# Minibinder swaps against a UBC core domain-containing protein

The target is a UBC core domain-containing protein from Ascomycota.

Target sequence: MSSIRNKRLAKELKTISTQSHRGISVSAPSLEEILVVLEISDNPLYGDRYTLRMRVPAQYPIESPETQFIVTAGSPRVPLHPHVYSNGHICLDILYSGWSPVHGIMSLALSIQSMLAGNTLAQRPPDDEQYSGRVGAQSSKKTQFVFHDDTV

Starting minibinder sequence: NKKLIRKMEKLIKLYEEYKKLGGKNTELNEEVEALIKMFDLAMEERKKGNIEKAEKLAKVIEEHEEDMEEYAEELEEEIEELEEQQ

Predicted starting complex, target first:
Amino acid sequence: MSSIRNKRLAKELKTISTQSHRGISVSAPSLEEILVVLEISDNPLYGDRYTLRMRVPAQYPIESPETQFIVTAGSPRVPLHPHVYSNGHICLDILYSGWSPVHGIMSLALSIQSMLAGNTLAQRPPDDEQYSGRVGAQSSKKTQFVFHDDTV
Amino acid sequence: NKKLIRKMEKLIKLYEEYKKLGGKNTELNEEVEALIKMFDLAMEERKKGNIEKAEKLAKVIEEHEEDMEEYAEELEEEIEELEEQQ
């Protein structure tokens, strides 16, 4: 039986391959892992290339992909942002409570690109050192964020 | 989208009967439940007045119209087999 996840991903990846998006490069080493390389052209805070790893759960698109920044040879650091932890975890509601099946790989990539592009504060979340030490390599879907601005 | 709603309502009724009879096909359960959850989300957004979001969810569901038909046929077969075992 071909799963809804696999059918949805195949369609999304086909659409992505036929449409270019500035500063967003998507690759799919497997059906369960998507890599997205971001470039931010309009913000001097973000001059590197940044890589997102999206692990796609069996219940996708009901459940969001597990998404975080990772360090690679071509993406040497996790971007400094008040909602991005040094371990690569991202405190952004579209990945959690704001997720909906209308979103997908590209819409997540665009949302995160926009979050970086609009930022003026080159800093970590106030609890970064505590959070990153506490959770280690745990999945971001299994941890609890302290949302400092959980309204508006 | 009355045709889509009618197909989804048929699928829900078949699924409820299938579960009542003790249906155990894990893959079928997971796939049917995913469609039902998407439909419930679309209905909730419509009730909230988020019409644009509800329409986008309906388009996601429409992409699975053939799956709805396939799963309904599979549920009918499973129900018939379960009733023969009762």

All structures, and the binding effects inferred from them, are computed rather than measured.

## V60Y

Replacing Val60 in the binder's third helix with tyrosine is predicted to impair binding. The valine rests against Val102 in a target loop, whereas the mutant has no reliably modelled pose. A large ring may fit poorly at this small hydrophobic contact. The starting design remains the baseline, the best design so far.

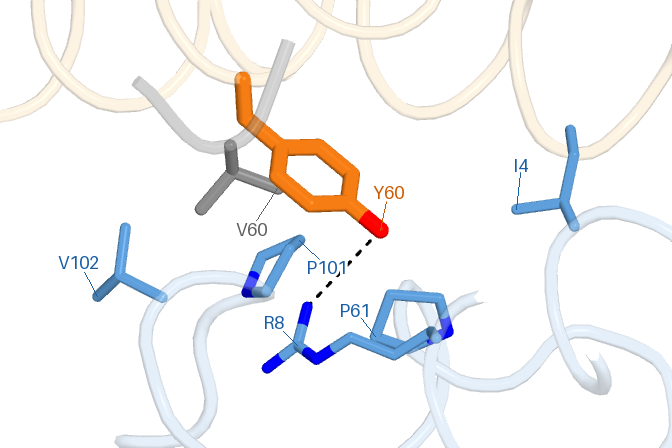
V60Y near target Ile4, Pro61 and Val102, with the old side chain gray, the new one orange and target residues blue. These views use one predicted model apiece and draw its polar contacts as dashes; the description keeps to bonds found in a majority of the models.

## E63Y

This swap, also in helix 3, is predicted to impair binding. Binder Glu63 lies against Lys11 in a target helix and forms a salt bridge with it. Tyrosine lacks the negative charge for that pairing, which may explain why the mutant cannot be placed with confidence. Glu63 stays.

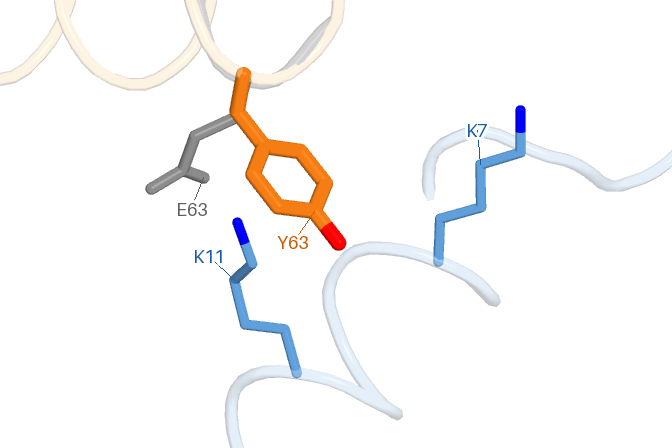
E63Y, laid onto the earlier design's pose, beside target Lys7 and Lys11.

## E63D/E74M

Together, these helix 3 swaps are predicted to improve binding. Binder Asp63, though shorter than glutamate, preserves the packing and salt bridge with target Lys11. Binder Glu74 only grazes target Met1, while Met74 settles against it. That hydrophobic pairing could account for the gain, but neither swap is tested alone. The double mutant becomes the baseline.

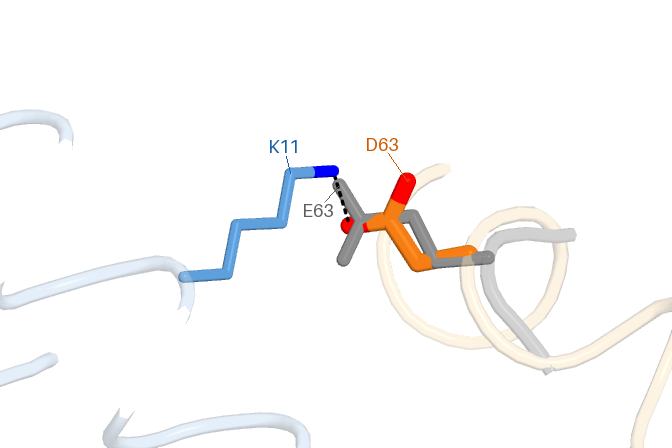
E63D beside target Lys11.

## Y71F

Predicted binding is essentially unchanged. Binder Tyr71, in helix 3, leans on target Met1, and phenylalanine does the same, suggesting that the hydroxyl adds little in this background. The baseline keeps tyrosine.

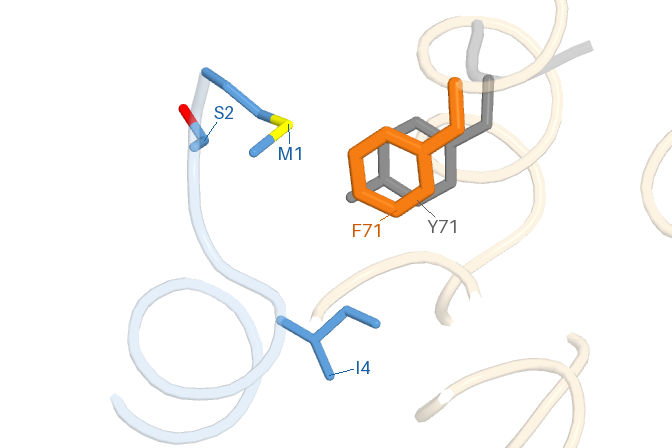
Y71F beside target Met1, Ser2 and Ile4.

## E31N

Asparagine at this helix 2 position leaves predicted binding about level. Binder Glu31 contacts target Met1 and Ser3 and hydrogen-bonds to the backbone of Ile4. Asn31 retains the bond but packs against Ile4 instead, as binder Tyr71 now does too. The charge appears dispensable while the bond survives. The swap is not adopted.

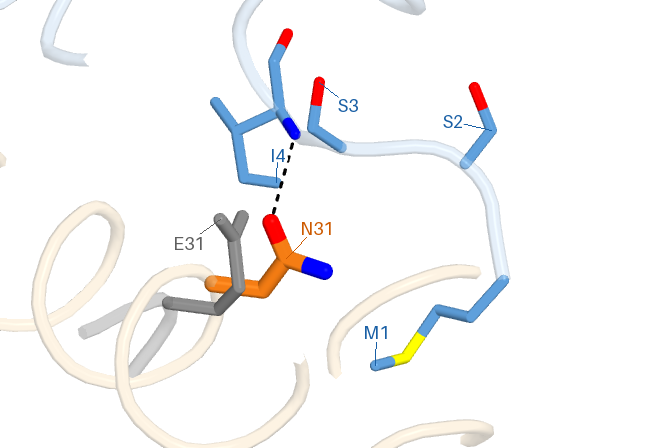
E31N beside target Met1 through Ile4.

## E27S

No appreciable change in binding is predicted. Binder Glu27, in helix 2, touches target Met1, while the shorter serine makes no consistent contact with the target. That contact therefore seems to contribute little. The baseline stands.

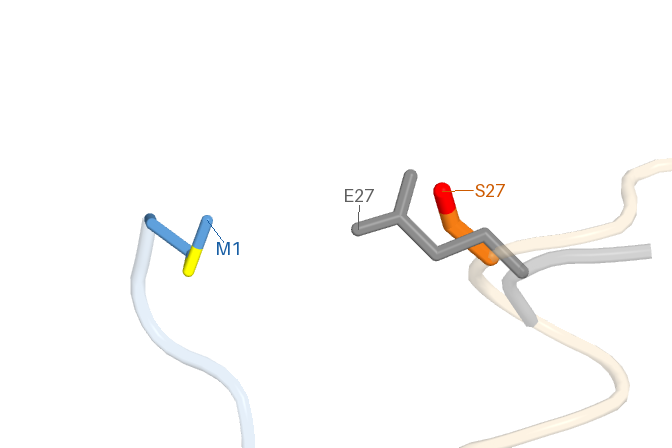
E27S beside target Met1.

## L35F

Phenylalanine here is predicted to impair binding severely. Binder Leu35, in helix 2, packs against target Ile4, and the mutant yields no dependable pose. Both side chains are hydrophobic, so the likely problem is the ring's size and shape. Leu35 is retained.

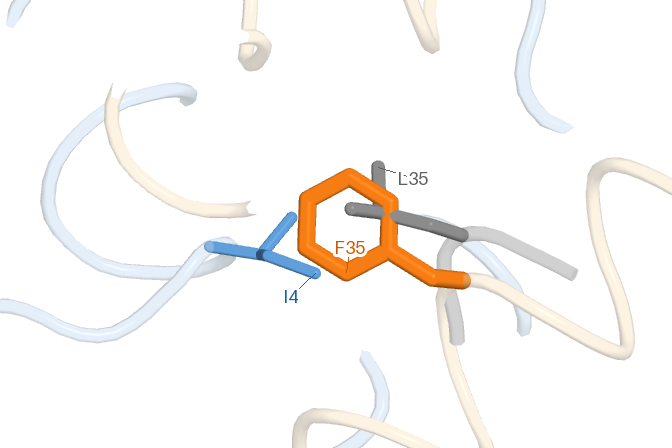
L35F beside target Ile4.

## L35Y

The Tyr35 mutant is also predicted to impair binding sharply. In place of the binder leucine's contact with target Ile4, there is again no credible arrangement of the complex. Rings with and without a hydroxyl fare alike, consistent with limited room. Leucine stays.

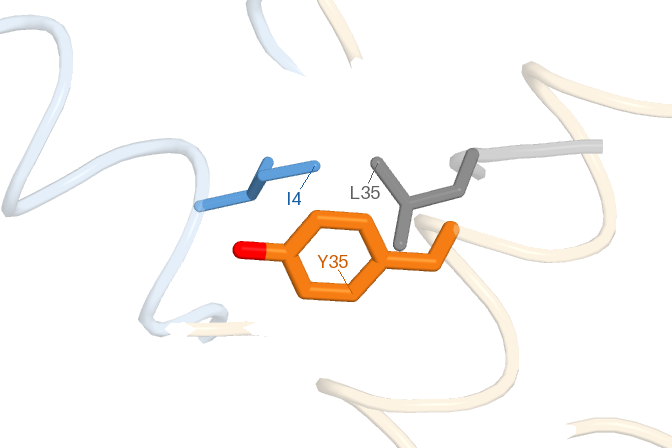
L35Y beside target Ile4.

## H64F

This helix 3 swap is predicted to improve binding substantially. Binder His64 contacts only target Ile4, whereas Phe64 also reaches Lys7 in the same target helix. The larger, less polar ring probably covers the isoleucine and the lysine's hydrocarbon stem more effectively. The mutant becomes the baseline.

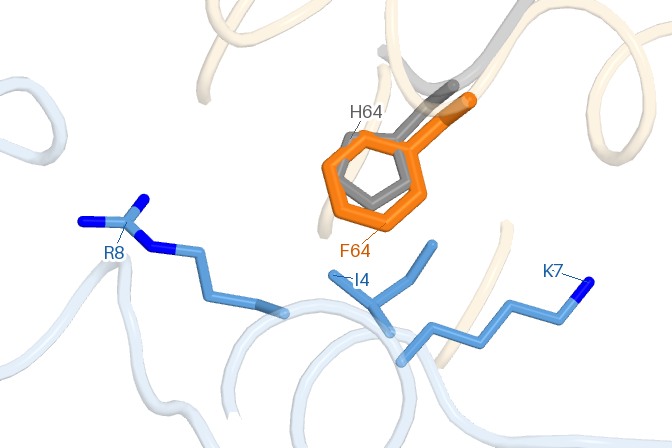
H64F beside target Ile4, Lys7 and Arg8.

## Y71L

Leucine at binder position 71 is predicted to impair binding. Tyrosine packs against target Met1, but leucine has no stable contact with the target. Since phenylalanine was tolerated, the reach and flat face of a ring seem to matter. Tyr71 remains.

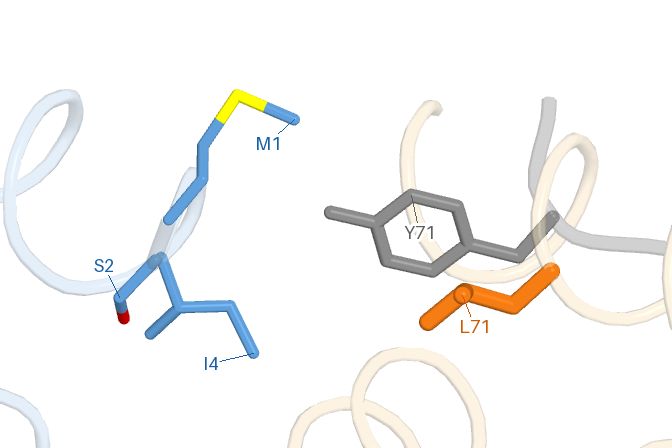
Y71L beside target Met1, Ser2 and Ile4.

## E31K

Reversing this charge is predicted to impair binding markedly. Binder Lys31 touches target Met1 and Ser3 but lacks glutamate's hydrogen bond to the Ile4 backbone, and binder Val60 loses contact with target Pro61's neighboring loop at Pro101. Unlike glutamate or asparagine, the lysine side chain cannot accept a hydrogen bond, and its charge may be unwelcome near the target's basic helix. The swap is dropped.

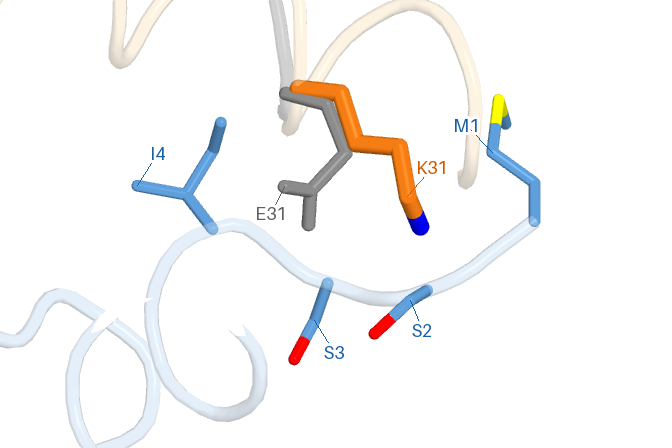
E31K beside target Met1 through Ile4.

## A34I

Enlarging this helix 2 residue is predicted to improve binding. Binder Ala34 scarcely reaches target Ile4 and Ile62, while isoleucine packs against both and against Gln59, apparently filling a gap between the target's helix and an adjacent loop. Elsewhere, binder Asp67 gains contact with Ile4 and a hydrogen bond to target Ser2, and binder Glu70 bonds to the Ser2 backbone. This mutant is the new baseline.

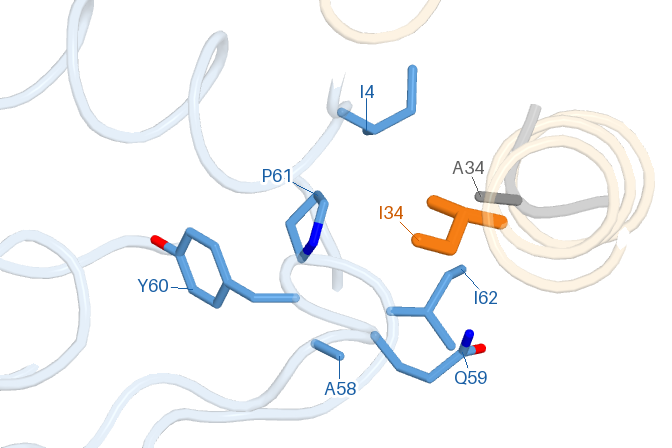
A34I between target Ile4 and the loop from Ala58 to Ile62.

## M74L

The swap makes little difference to predicted binding. Leucine and methionine at binder position 74 both pack against target Met1, so either hydrophobic side chain seems adequate. Met74 is kept.

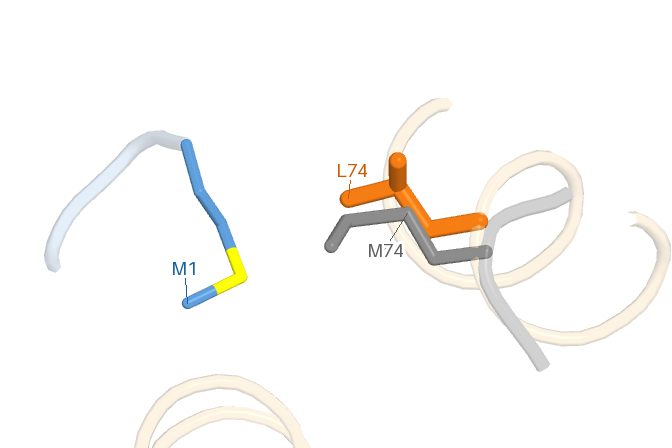
M74L beside target Met1.

## Y71V

Valine is predicted to impair binding. Binder Tyr71 now contacts target Met1 and Ile4 and hydrogen-bonds to the side chain and backbone of Ser2, whereas Val71 makes no lasting contact. Binder Glu31 and Asp67 gain packing against target Ile4 and Lys7, respectively, but the binder's Leu28 leaves Met1, its Asp63 loses a backbone hydrogen bond with Lys7, and Asp67 releases Ser2. Like leucine, valine is probably too short. Tyrosine stays.

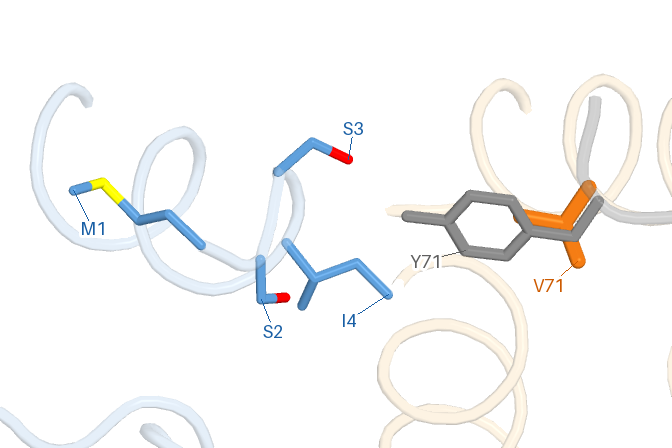
Y71V beside target Met1 through Ile4.

## F64L

Removing this ring is predicted to impair binding. Binder Phe64 spans target Ile4, Lys7 and Arg8, while leucine, like histidine earlier, meets only Ile4. Binder Asp67 picks up packing with Lys7, but binder Asp63 loses its Lys7 backbone bond and Lys11 packing, and Leu28 parts from target Met1. A broad nonpolar face appears to suit this site. Phe64 is retained.

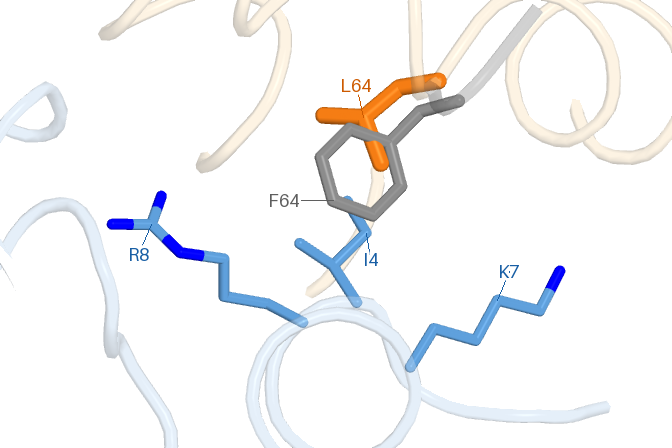
F64L beside target Ile4, Lys7 and Arg8.

## V60F

This mutant is predicted to impair binding greatly. Binder Phe60 contacts target Arg8 and Pro61 instead of valine's partner, Val102, which binder Lys53 now touches. The binder's Leu28 contact with Met1 disappears, as do the hydrogen bonds of its Asp63 with Lys7 and Asp67 with Ser2. As with tyrosine, the ring is probably too bulky for valine's site. The baseline is unchanged.

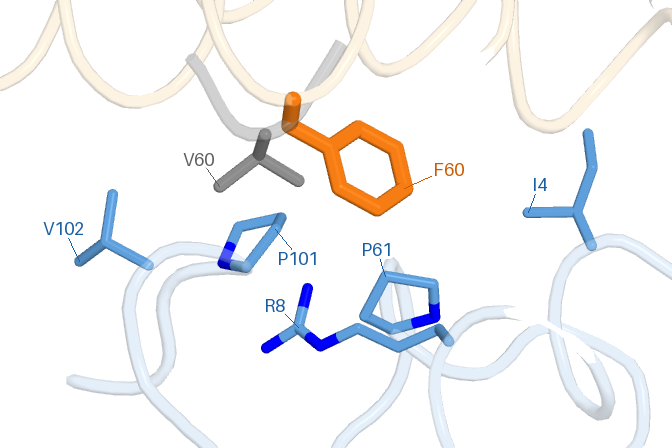
V60F among target Ile4, Arg8, Pro61, Pro101 and Val102.

## E31K/M38Y

These helix 2 swaps are jointly predicted to impair binding severely. In the baseline, binder Glu31 bonds to the target's Ile4 backbone, and binder Met38 packs against target Ile62 and Pro101. The mutant has no trustworthy pose. E31K was already strongly unfavorable alone, so the effect of M38Y is unresolved. Neither is carried forward.

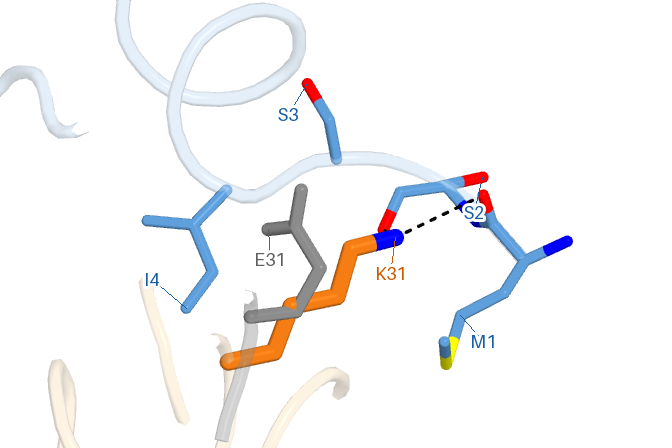
E31K beside target Met1 through Ile4.

## L28A/E31M

The pair, both in helix 2, is predicted to impair binding. Binder Ala28 gives up leucine's contact with target Met1. Binder Met31 packs against target Ser3 and Ile4 but lacks glutamate's backbone hydrogen bond. Binder Asp67 and Glu70 also lose their bonds to Ser2, and Asp67 leaves Ile4. Either swap could be responsible, and both are discarded.

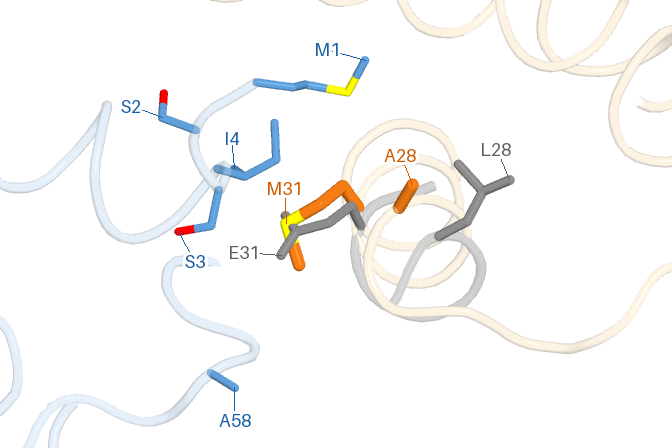
L28A/E31M near target Met1 through Ile4 and Ala58.

## E31N with Phe64 and Ile34 in place

Predicted binding again holds about steady. Binder Asn31 keeps glutamate's Ser3 contact and Ile4 backbone bond, and adds packing against Ile4. Binder Asp67 and Glu70 trade hydrogen bonds with target Ser2 for packing against Lys7 and Met1, respectively, while binder Leu28 loses Met1. These shifts seem to balance, and Glu31 stays.

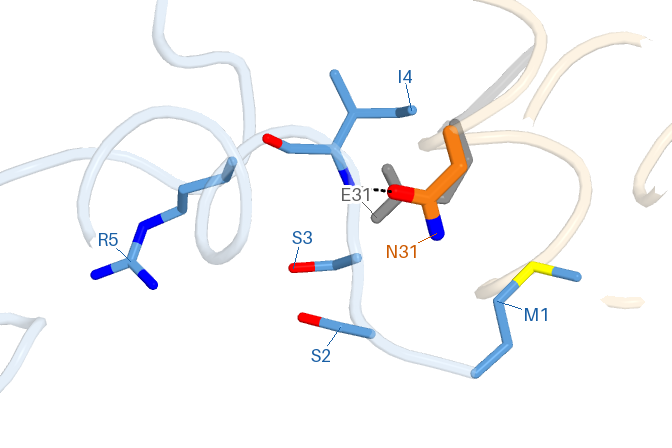
E31N beside target Met1 through Arg5.

## The final design and what the target favors

The best design carries A34I/E63D/H64F/E74M. It has a confidently modelled interface and is predicted to bind far better than the starting design.

Final sequence: NKKLIRKMEKLIKLYEEYKKLGGKNTELNEEVEILIKMFDLAMEERKKGNIEKAEKLAKVIEDFEEDMEEYAEMLEEEIEELEEQQ

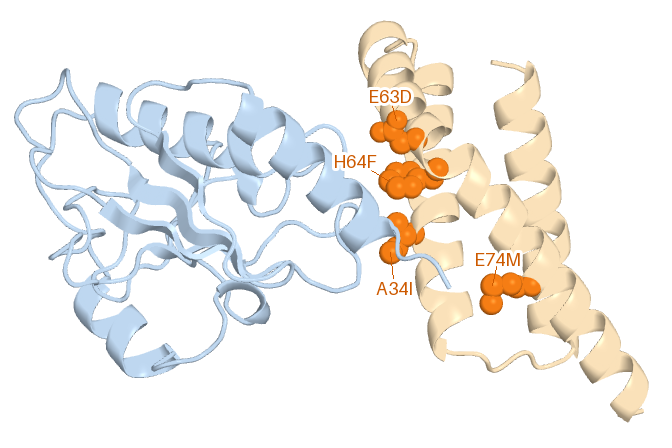
The final complex, with the target pale blue, the binder pale orange and side chains that differ from the start as orange spheres.

The predictions favor close hydrophobic packing around target Ile4. On the binder, that means phenylalanine at 64, extending across target Lys7 and Arg8, isoleucine at 34, reaching target Gln59 and Ile62, and leucine at 35. Binder Met38, Leu41, Leu57 and Val60 cover the loop surface formed by target Ile62, Pro101 and Val102, although only Val60 is probed alone. Against target Met1, the models prefer an aromatic ring at binder position 71 and accept methionine or leucine at 74.

Among polar contacts, the predictions favor glutamate or asparagine at binder position 31, hydrogen-bonded to the target's Ile4 backbone, and an acidic residue at 63, paired with target Lys11. Binder Asp67 forms a further salt bridge with target Lys7, but is not varied. The models argue against aromatic rings at binder positions 35 and 60, tyrosine at 63, lysine at 31, leucine at 64, and smaller aliphatic side chains at 71.